User: The target is a putative transcriptional regulator from an unclassified Hoeflea.

Target sequence: MMKMNSAVKVFSVLAHEGRVQLLQTLVQAGDKGSSVSALADAIGQNLKTVSAQLLLMADAELVIARREGKQMIYCAQYETLGALFSFIMHDCCGGNEDLRRTVQRVCKC

Starting antibody Fv, numbered sequentially along each chain: VH: QVQLVQSGAEVKKPGASVKVSCKASGYTRSDRLIHWVRQAPGQGLEWMGEIDTVTGDTNYNEKFKSRVTMTRDTSTSTVYMELSSLRSEDTAVYYCARIAVEFILHLWGQGTTVTVSS VL: DIQMTQSPSSLSASVGDRVTITCRASQGIDDQLAWYQQKPGKAPKLLIYSADLLYTGVPSRFSGSGSGTDFTFTISSLQPEDIATYYCQQTLDGDLTFGQGTKLEIK

Computed backbone of the complex, before any changes:
Amino acid sequence: MMKMNSAVKVFSVLAHEGRVQLLQTLVQAGDKGSSVSALADAIGQNLKTVSAQLLLMADAELVIARREGKQMIYCAQYETLGALFSFIMHDCCGGNEDLRRTVQRVCKC
Amino acid sequence: QVQLVQSGAEVKKPGASVKVSCKASGYTRSDRLIHWVRQAPGQGLEWMGEIDTVTGDTNYNEKFKSRVTMTRDTSTSTVYMELSSLRSEDTAVYYCARIAVEFILHLWGQGTTVTVSS
Amino acid sequence: DIQMTQSPSSLSASVGDRVTITCRASQGIDDQLAWYQQKPGKAPKLLIYSADLLYTGVPSRFSGSGSGTDFTFTISSLQPEDIATYYCQQTLDGDLTFGQGTKLEIK
Repeated sequence: MMKMNSAVKVFSVLAHEGRVQLLQTLVQAGDKGSSVSALADAIGQNLKTVSAQLLLMADAELVIARREGKQMIYCAQYETLGALFSFIMHDCCGGNEDLRRTVQRVCKC
Repeated sequence: QVQLVQSGAEVKKPGASVKVSCKASGYTRSDRLIHWVRQAPGQGLEWMGEIDTVTGDTNYNEKFKSRVTMTRDTSTSTVYMELSSLRSEDTAVYYCARIAVEFILHLWGQGTTVTVSS
Repeated sequence: DIQMTQSPSSLSASVGDRVTITCRASQGIDDQLAWYQQKPGKAPKLLIYSADLLYTGVPSRFSGSGSGTDFTFTISSLQPEDIATYYCQQTLDGDLTFGQGTKLEIK
């Protein structure tokens, strides 16, 4: 179960356009993932900028890496997002029924 | 806060084996690439190898290749490092660590002291 | 393997001093270098990556520079809590290699 300080960290990392774009790109890549160079190309940023952003995201458990030969390949961690939404719906807000119903209704679209 | 929790200190005799565990804590499933680094008393950091916790693939430092085995238990999100045929010079603190980006070790376990003495 | 040569092996300085540590790679590694701080009895902590990028939460008195084979780590104004051993590490190759370490003490 996600604690308050972890939730705040995930929020602070996602409060950035470039990191949301990286997350979107990684989600679209799915289990195949993406290299730093491919991510840099996809969002129009240099390698150093993307590496810095991925490190912040890894600290928040939003991305993981694997080795493929000599390349590092990055994937999104969906479990972190699920834990964040569970935190919002249960731990932060006392299990507020109106909040839960609203989220469930919107997400079923 | 430390997210990799290692097993406790060990005292071993020469010729024995030691098996150190490393477990990710929290809500995430498992860290994928886990590295092991050791540090003898008063000495520097020495890389031992890595394991991919999903595939079980390993890459060992040639120095340790004949004596080290890294394994994982996916059901408990636990990684193990076993070092066999222990010698007194294997006395060290053994760390597990996680790669974040490229080969940067951003998260380290607390370390496990292994003492090899007669 | 990429060999990392760090100097000096030990260093003594006064509070407020500028401290400089160097690291040399046996071959070109572009900017793929990290610096770690290790206090006695503790695991190493990441300070700097990509040669000159400050890790989150690291005080601004720490900095890094260099590319290719020659790298420098600097503490602009030494504080008492900076007593530690500092290590460089190349981050280019998956066969990880570290410098020998620099033990920093306060006079």

Expert: Every structure and binding outcome here is a computer prediction, not a measurement.

User: I need a binder at least as good as the starting design. Does heavy-chain R32T with light-chain D52L clear that bar?

Expert: No, it is predicted to fall far short. Heavy-chain Arg32 rests against target Arg66 despite their like charges, while threonine only grazes Ala65. Light-chain Leu52 loses aspartate's salt bridge to target Lys48, and light-chain Ser50 and Leu53 let go of that lysine too. Losing this cluster probably outweighs any relief from repulsion.

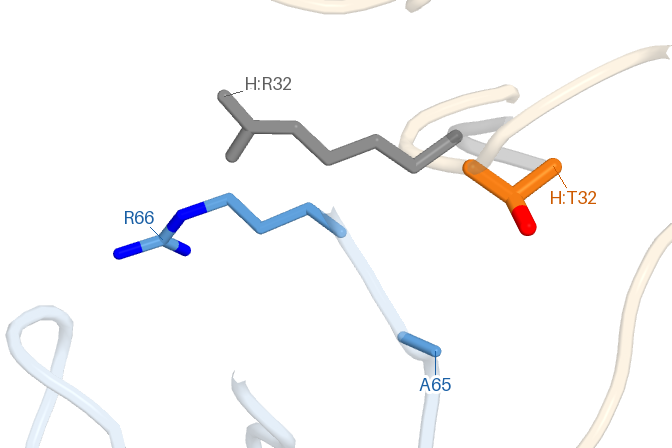
Heavy-chain R32T beside target Ala65 and Arg66, with the old side chain gray, the new one orange and target residues blue. Only one of the repeated predictions is pictured each time, with dashes for its possible hydrogen bonds; the description keeps to bonds found in a majority of the models.

User: Would heavy-chain R29E/I99Y/F103L/H106Y make the binder better?

Expert: Probably not; it looks far worse, and its position on the target is too uncertain to read new contacts. The swaps disturb Arg29's salt bridge to target Glu79, Phe103's packing against target Arg67 and Met72, and His106's hydrogen bond to target Asp59. Glu29 might repel Glu79, and the tyrosines might crowd the interface.

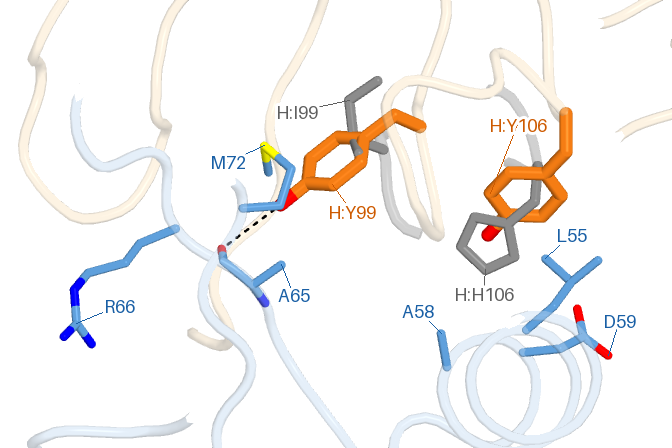
Heavy-chain H106Y and I99Y with target Leu55, Ala58, Asp59, Ala65, Arg66 and Met72.

User: Does heavy-chain V101I with light-chain L53S strengthen binding?

Expert: No, predicted binding gets weaker. In CDR-H3, Ile101 covers the same largely hydrophobic patch as valine: target Ser51, Leu54, Leu55 and Tyr74. The smaller light-chain Ser53 loses leucine's contact with target Lys48, and light-chain Ser50 stops packing there. Light-chain Gly94 also loses its backbone hydrogen bond to target Arg67. Thinner support around Lys48 is a plausible cause.

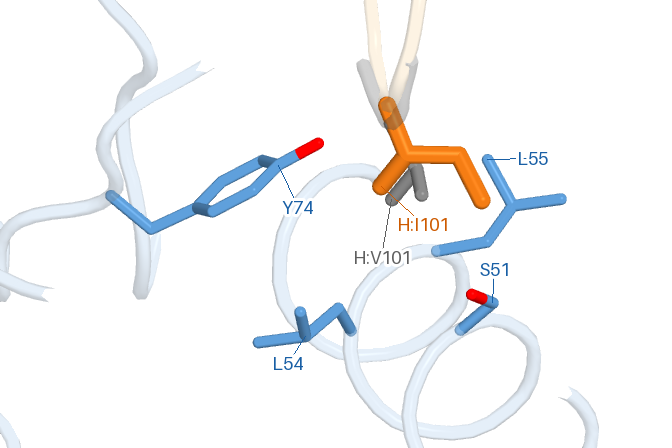
Heavy-chain V101I with target Ser51, Leu54, Leu55 and Tyr74.

User: Suppose heavy-chain V101M/E102F and light-chain Y55K/G94E were present. Would this become a poorer binder?

Expert: Yes, it is predicted to be poorer. Heavy-chain Met101 misses target Leu54, and Phe102 keeps a backbone hydrogen bond to target Tyr74 but loses glutamate's bond to Ser51. Light-chain Lys55 and Glu94 form salt bridges with target Asp59 and Lys70, respectively, which apparently do not make up for the losses.

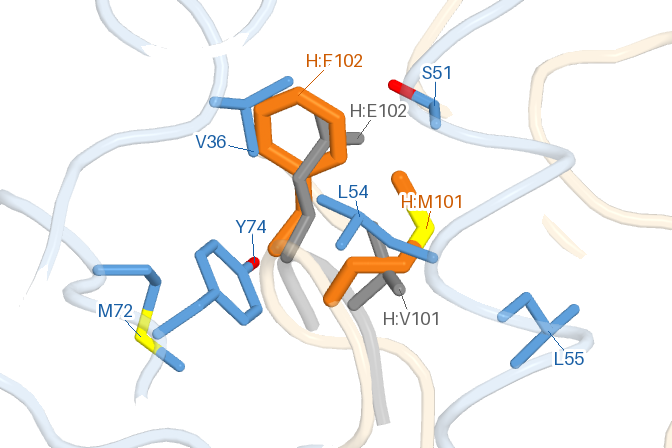
Heavy-chain V101M and E102F with target Val36, Ser51, Leu54, Leu55, Met72 and Tyr74.

User: What is the expected effect of heavy-chain R29S with light-chain Y55R?

Expert: It is expected to enhance binding, so this variant becomes the current lead. In light-chain CDR-L2, Tyr55 lies against target Leu55 and hydrogen-bonds to Asp59; arginine instead forms a salt bridge with that aspartate. Heavy-chain Ser29 gives up the bridge to target Glu79 and has no stable partner. The new charge pair may explain the gain, though neither swap is tested alone.

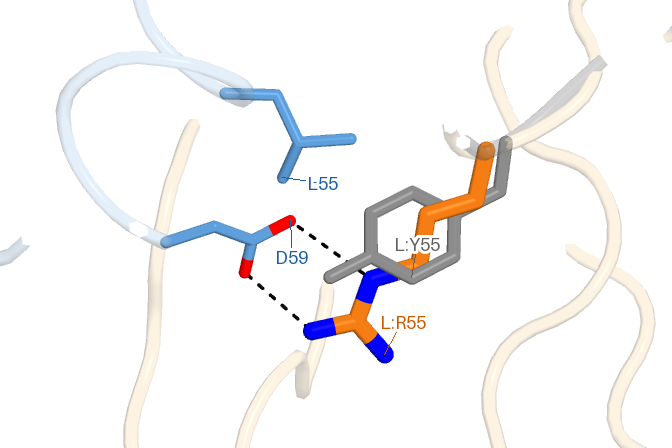
Light-chain Y55R with target Leu55 and Asp59.

User: Does heavy-chain T28Y/R98Y/V101S at least match the current lead?

Expert: No, it is predicted to fall far short, with no reliable placement on the target. In the lead, Thr28 contacts target Glu61 and Gln77, Arg98 forms a salt bridge with Glu61, and Val101 covers the patch around target Leu54. Tyrosine lacks arginine's charge and serine lacks valine's hydrophobic bulk, so either loss could matter.

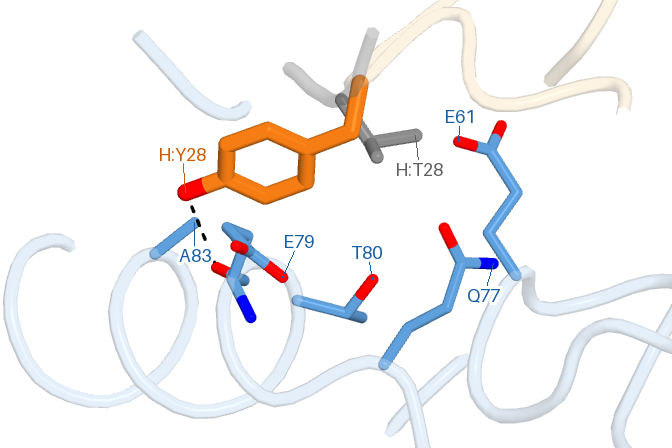
Heavy-chain T28Y with target Glu61, Gln77, Glu79, Thr80 and Ala83.

User: Would heavy-chain L33Y with light-chain R55H improve the binder?

Expert: Probably not; it looks far worse. Heavy-chain Tyr33 keeps leucine's contacts with target Arg66 and Arg67 and hydrogen-bonds to the Arg67 backbone, but loses Met72. Light-chain His55 touches target Leu55 and trades the Asp59 salt bridge for a hydrogen bond. Histidine is mostly uncharged, so the result fits a preference for positive charge here, although Tyr33 may also contribute.

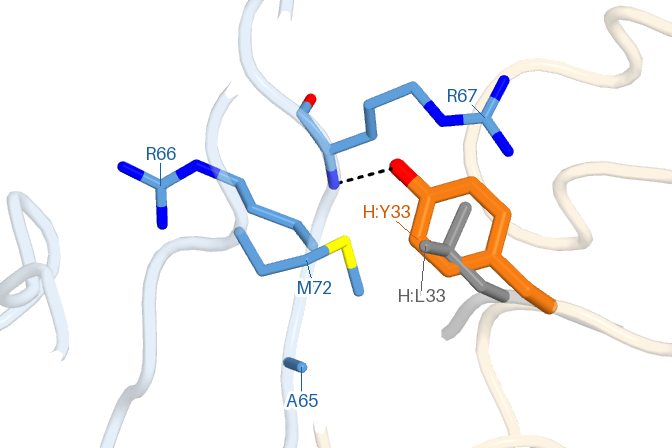
Heavy-chain L33Y with target Ala65, Arg66, Arg67 and Met72.

User: Does heavy-chain H106I with light-chain L53D strengthen binding?

Expert: No, predicted binding gets much weaker. Heavy-chain Ile106 packs against target Leu55 and Asp59 but cannot supply histidine's hydrogen bond, perhaps leaving the carboxylate poorly satisfied. Light-chain Asp53 replaces leucine's packing against target Lys48 with a salt bridge. That lysine already has acidic partners in light-chain Asp31 and Asp52, so another may just crowd like charges together.

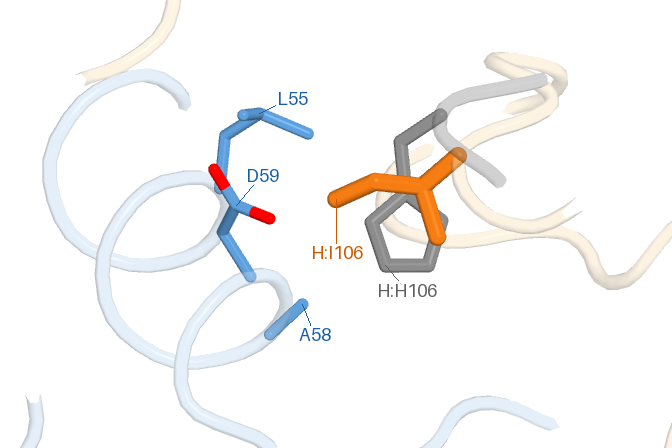
Heavy-chain H106I with target Leu55, Ala58 and Asp59.

User: Suppose heavy-chain Y27S/H106Y and light-chain Y49D were present. Would the binder be poorer?

Expert: Yes, far poorer in the prediction, which settles on no dependable arrangement. Heavy-chain Tyr27 spans target Met2, Ser6, Glu61, Thr80 and Ala83, a surface serine is too small to cover. Light-chain Asp49 puts a charge where tyrosine meets the nonpolar target Ala52 and Leu55. Heavy-chain Tyr106 again replaces a partner of target Asp59. Any of these could be responsible.

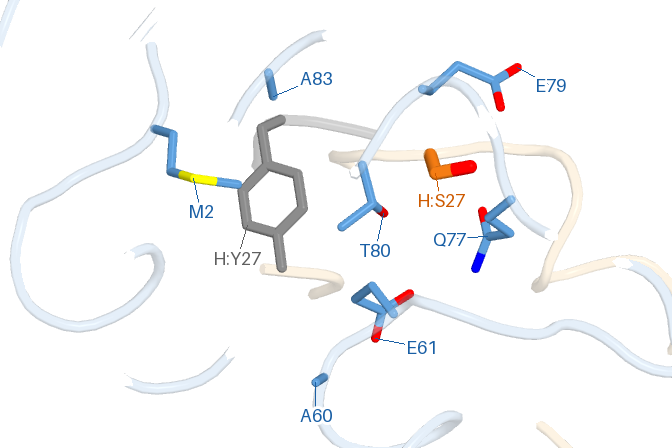
Heavy-chain Y27S, laid onto the earlier design's pose, with target Met2, Ala60, Glu61, Gln77, Glu79, Thr80 and Ala83.

User: What is the expected effect of heavy-chain S30N/I99G/A100P/H106N?

Expert: It is expected to diminish binding greatly, and the new contacts are too uncertain to describe. In the lead, Ser30 hydrogen-bonds to target Glu79 and His106 to target Asp59, while Ile99 and Ala100 only brush the target. Glycine adds flexibility and proline restricts the backbone, so together they may reshape CDR-H3.

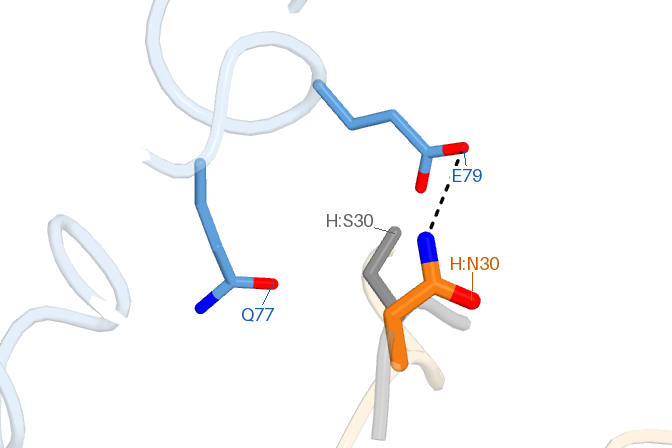
Heavy-chain S30N with target Gln77 and Glu79.

User: Is heavy-chain T28V/D31K/F103N at least as good as the current lead?

Expert: Yes, it is predicted to surpass it and becomes the current lead. Val28 keeps threonine's packing against target Glu61 but loses its hydrogen bond to Gln77. Lys31 only grazes target Ile64, though it replaces a negative charge near Glu61. Asn103 trades phenylalanine's packing against target Arg67 and Met72 for a hydrogen bond to Arg67, and heavy-chain Ser29 now bonds to target Glu79. Better polar matching may explain the gain, but no single swap can take the credit.

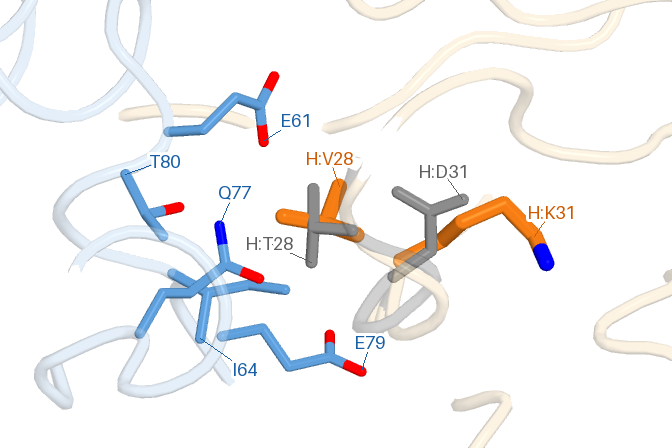
Heavy-chain T28V and D31K with target Glu61, Ile64, Gln77, Glu79 and Thr80.

User: Would heavy-chain H106N with light-chain G94P make the binder better?

Expert: Probably not; it looks unchanged, so the lead stays. Heavy-chain Asn106 preserves the hydrogen bond to target Asp59 but loses contact with Ala58, whose backbone now bonds to heavy-chain Arg98. Light-chain Pro94 rests against target Arg67, which glycine only skims. Asparagine seems an adequate substitute, suggesting that the earlier setback involving H106N owes more to the accompanying swaps.

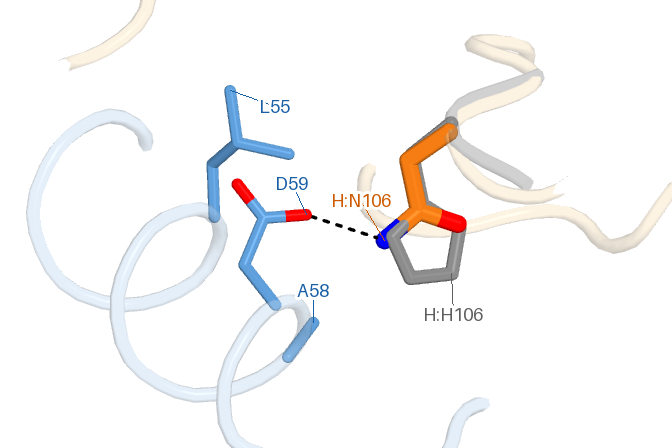
Heavy-chain H106N with target Leu55, Ala58 and Asp59.

User: Does heavy-chain I99L/H106N with light-chain Y49F/G94P strengthen binding?

Expert: Yes, predicted binding strengthens, and this becomes the current lead. Heavy-chain Asn106 again bonds to target Asp59, while light-chain Pro94 only brushes Arg67. Comparison with the previous variant points to I99L, Y49F or both. Yet heavy-chain Leu99, like isoleucine, makes only glancing contact, and light-chain Phe49 covers target Ala52 and Leu55 just as tyrosine does. Heavy-chain Gln1 gains a hydrogen bond to target Ser6, but the contacts do not clearly explain the improvement.

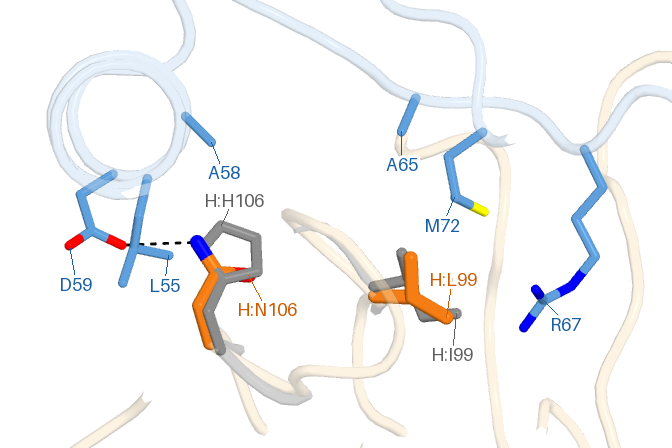
Heavy-chain H106N and I99L with target Leu55, Ala58, Asp59, Ala65, Arg67 and Met72.

User: Suppose heavy-chain D52E and light-chain L53F were present. Would binding be poorer?

Expert: Yes, it is predicted to be poorer. Heavy-chain Glu52 skims target Arg66 much as aspartate does. Light-chain Phe53 packs against target Ala52 instead of Lys48, and a salt bridge that the current lead makes between heavy-chain Lys31 and target Glu61 disappears. Every replacement of light-chain Leu53 so far accompanies a decline, suggesting that leucine suits the lysine's hydrocarbon stem.

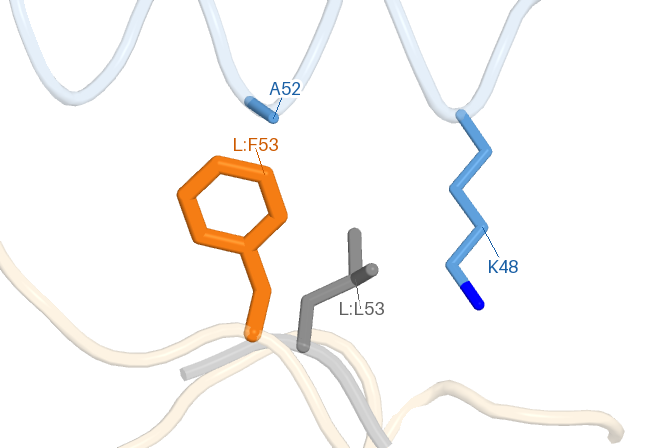
Light-chain L53F with target Lys48 and Ala52.

User: What is the expected effect of heavy-chain D52G/L107H with light-chain T56W?

Expert: It is expected to diminish binding greatly. Heavy-chain Gly52 loses a faint contact with target Arg66, His107 only grazes target Asp59 and Glu61, and light-chain Trp56 meets target Leu56 as threonine does. The larger changes are in CDR-H1: heavy-chain Ser29 loses its bonds to target Glu79, and Arg32 replaces Lys31 in pairing with target Glu61. That rearrangement may be the cost, though its trigger is unclear.

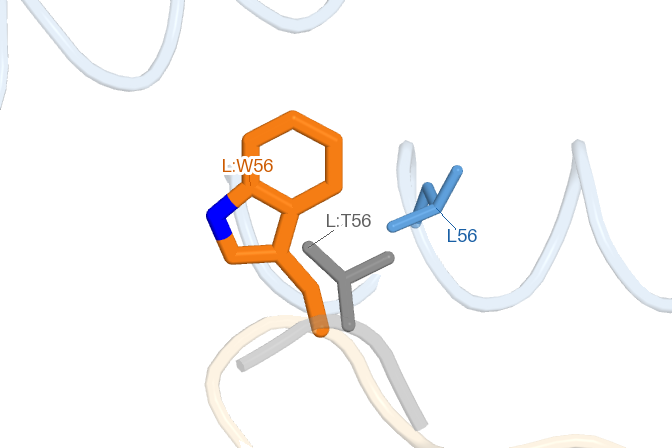
Light-chain T56W with target Leu56.

User: Which design is best overall, and what does this target want?

Expert: The best carries heavy-chain T28V/R29S/D31K/I99L/F103N/H106N and light-chain Y49F/Y55R/G94P. It is predicted to bind far better than the starting design, with a confidently modelled interface.

Final sequence: VH: QVQLVQSGAEVKKPGASVKVSCKASGYVSSKRLIHWVRQAPGQGLEWMGEIDTVTGDTNYNEKFKSRVTMTRDTSTSTVYMELSSLRSEDTAVYYCARLAVENILNLWGQGTTVTVSS VL: DIQMTQSPSSLSASVGDRVTITCRASQGIDDQLAWYQQKPGKAPKLLIFSADLLRTGVPSRFSGSGSGTDFTFTISSLQPEDIATYYCQQTLDPDLTFGQGTKLEIK

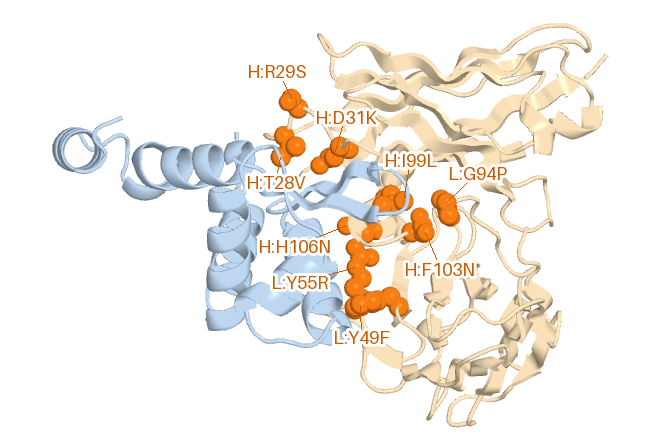
The final complex, with the target pale blue, the binder pale orange and side chains that differ from the start as orange spheres.

The predictions favor positive charge facing the target's acidic pair: light-chain Arg55 at Asp59, and heavy-chain Arg98 and Lys31 at Glu61. Target Lys48 suits light-chain Asp31 and Asp52, with Leu53 packed alongside, and target Arg67 suits heavy-chain Glu50 and Asn103.

They also favor a hydrogen-bond donor, histidine or asparagine, at heavy-chain 106, with heavy-chain Ser29 bonding to target Glu79 and Glu102 to target Ser51. Nonpolar contact comes from compact heavy-chain Val101 at target Leu54, Leu55 and Tyr74, an aromatic ring at light-chain 49 over target Ala52 and Leu55, and heavy-chain Tyr27 across target Met2, Thr80 and Ala83.

Because the swaps come in groups, these preferences are inferences. The predictions argue against stripping the contacts around target Lys48, removing the charged or polar partners of Asp59 and Glu61, replacing the nonpolar anchors with small polar residues, and placing glycine and proline together in CDR-H3. An added salt bridge does not reliably repay the packing or hydrogen bonds lost with it.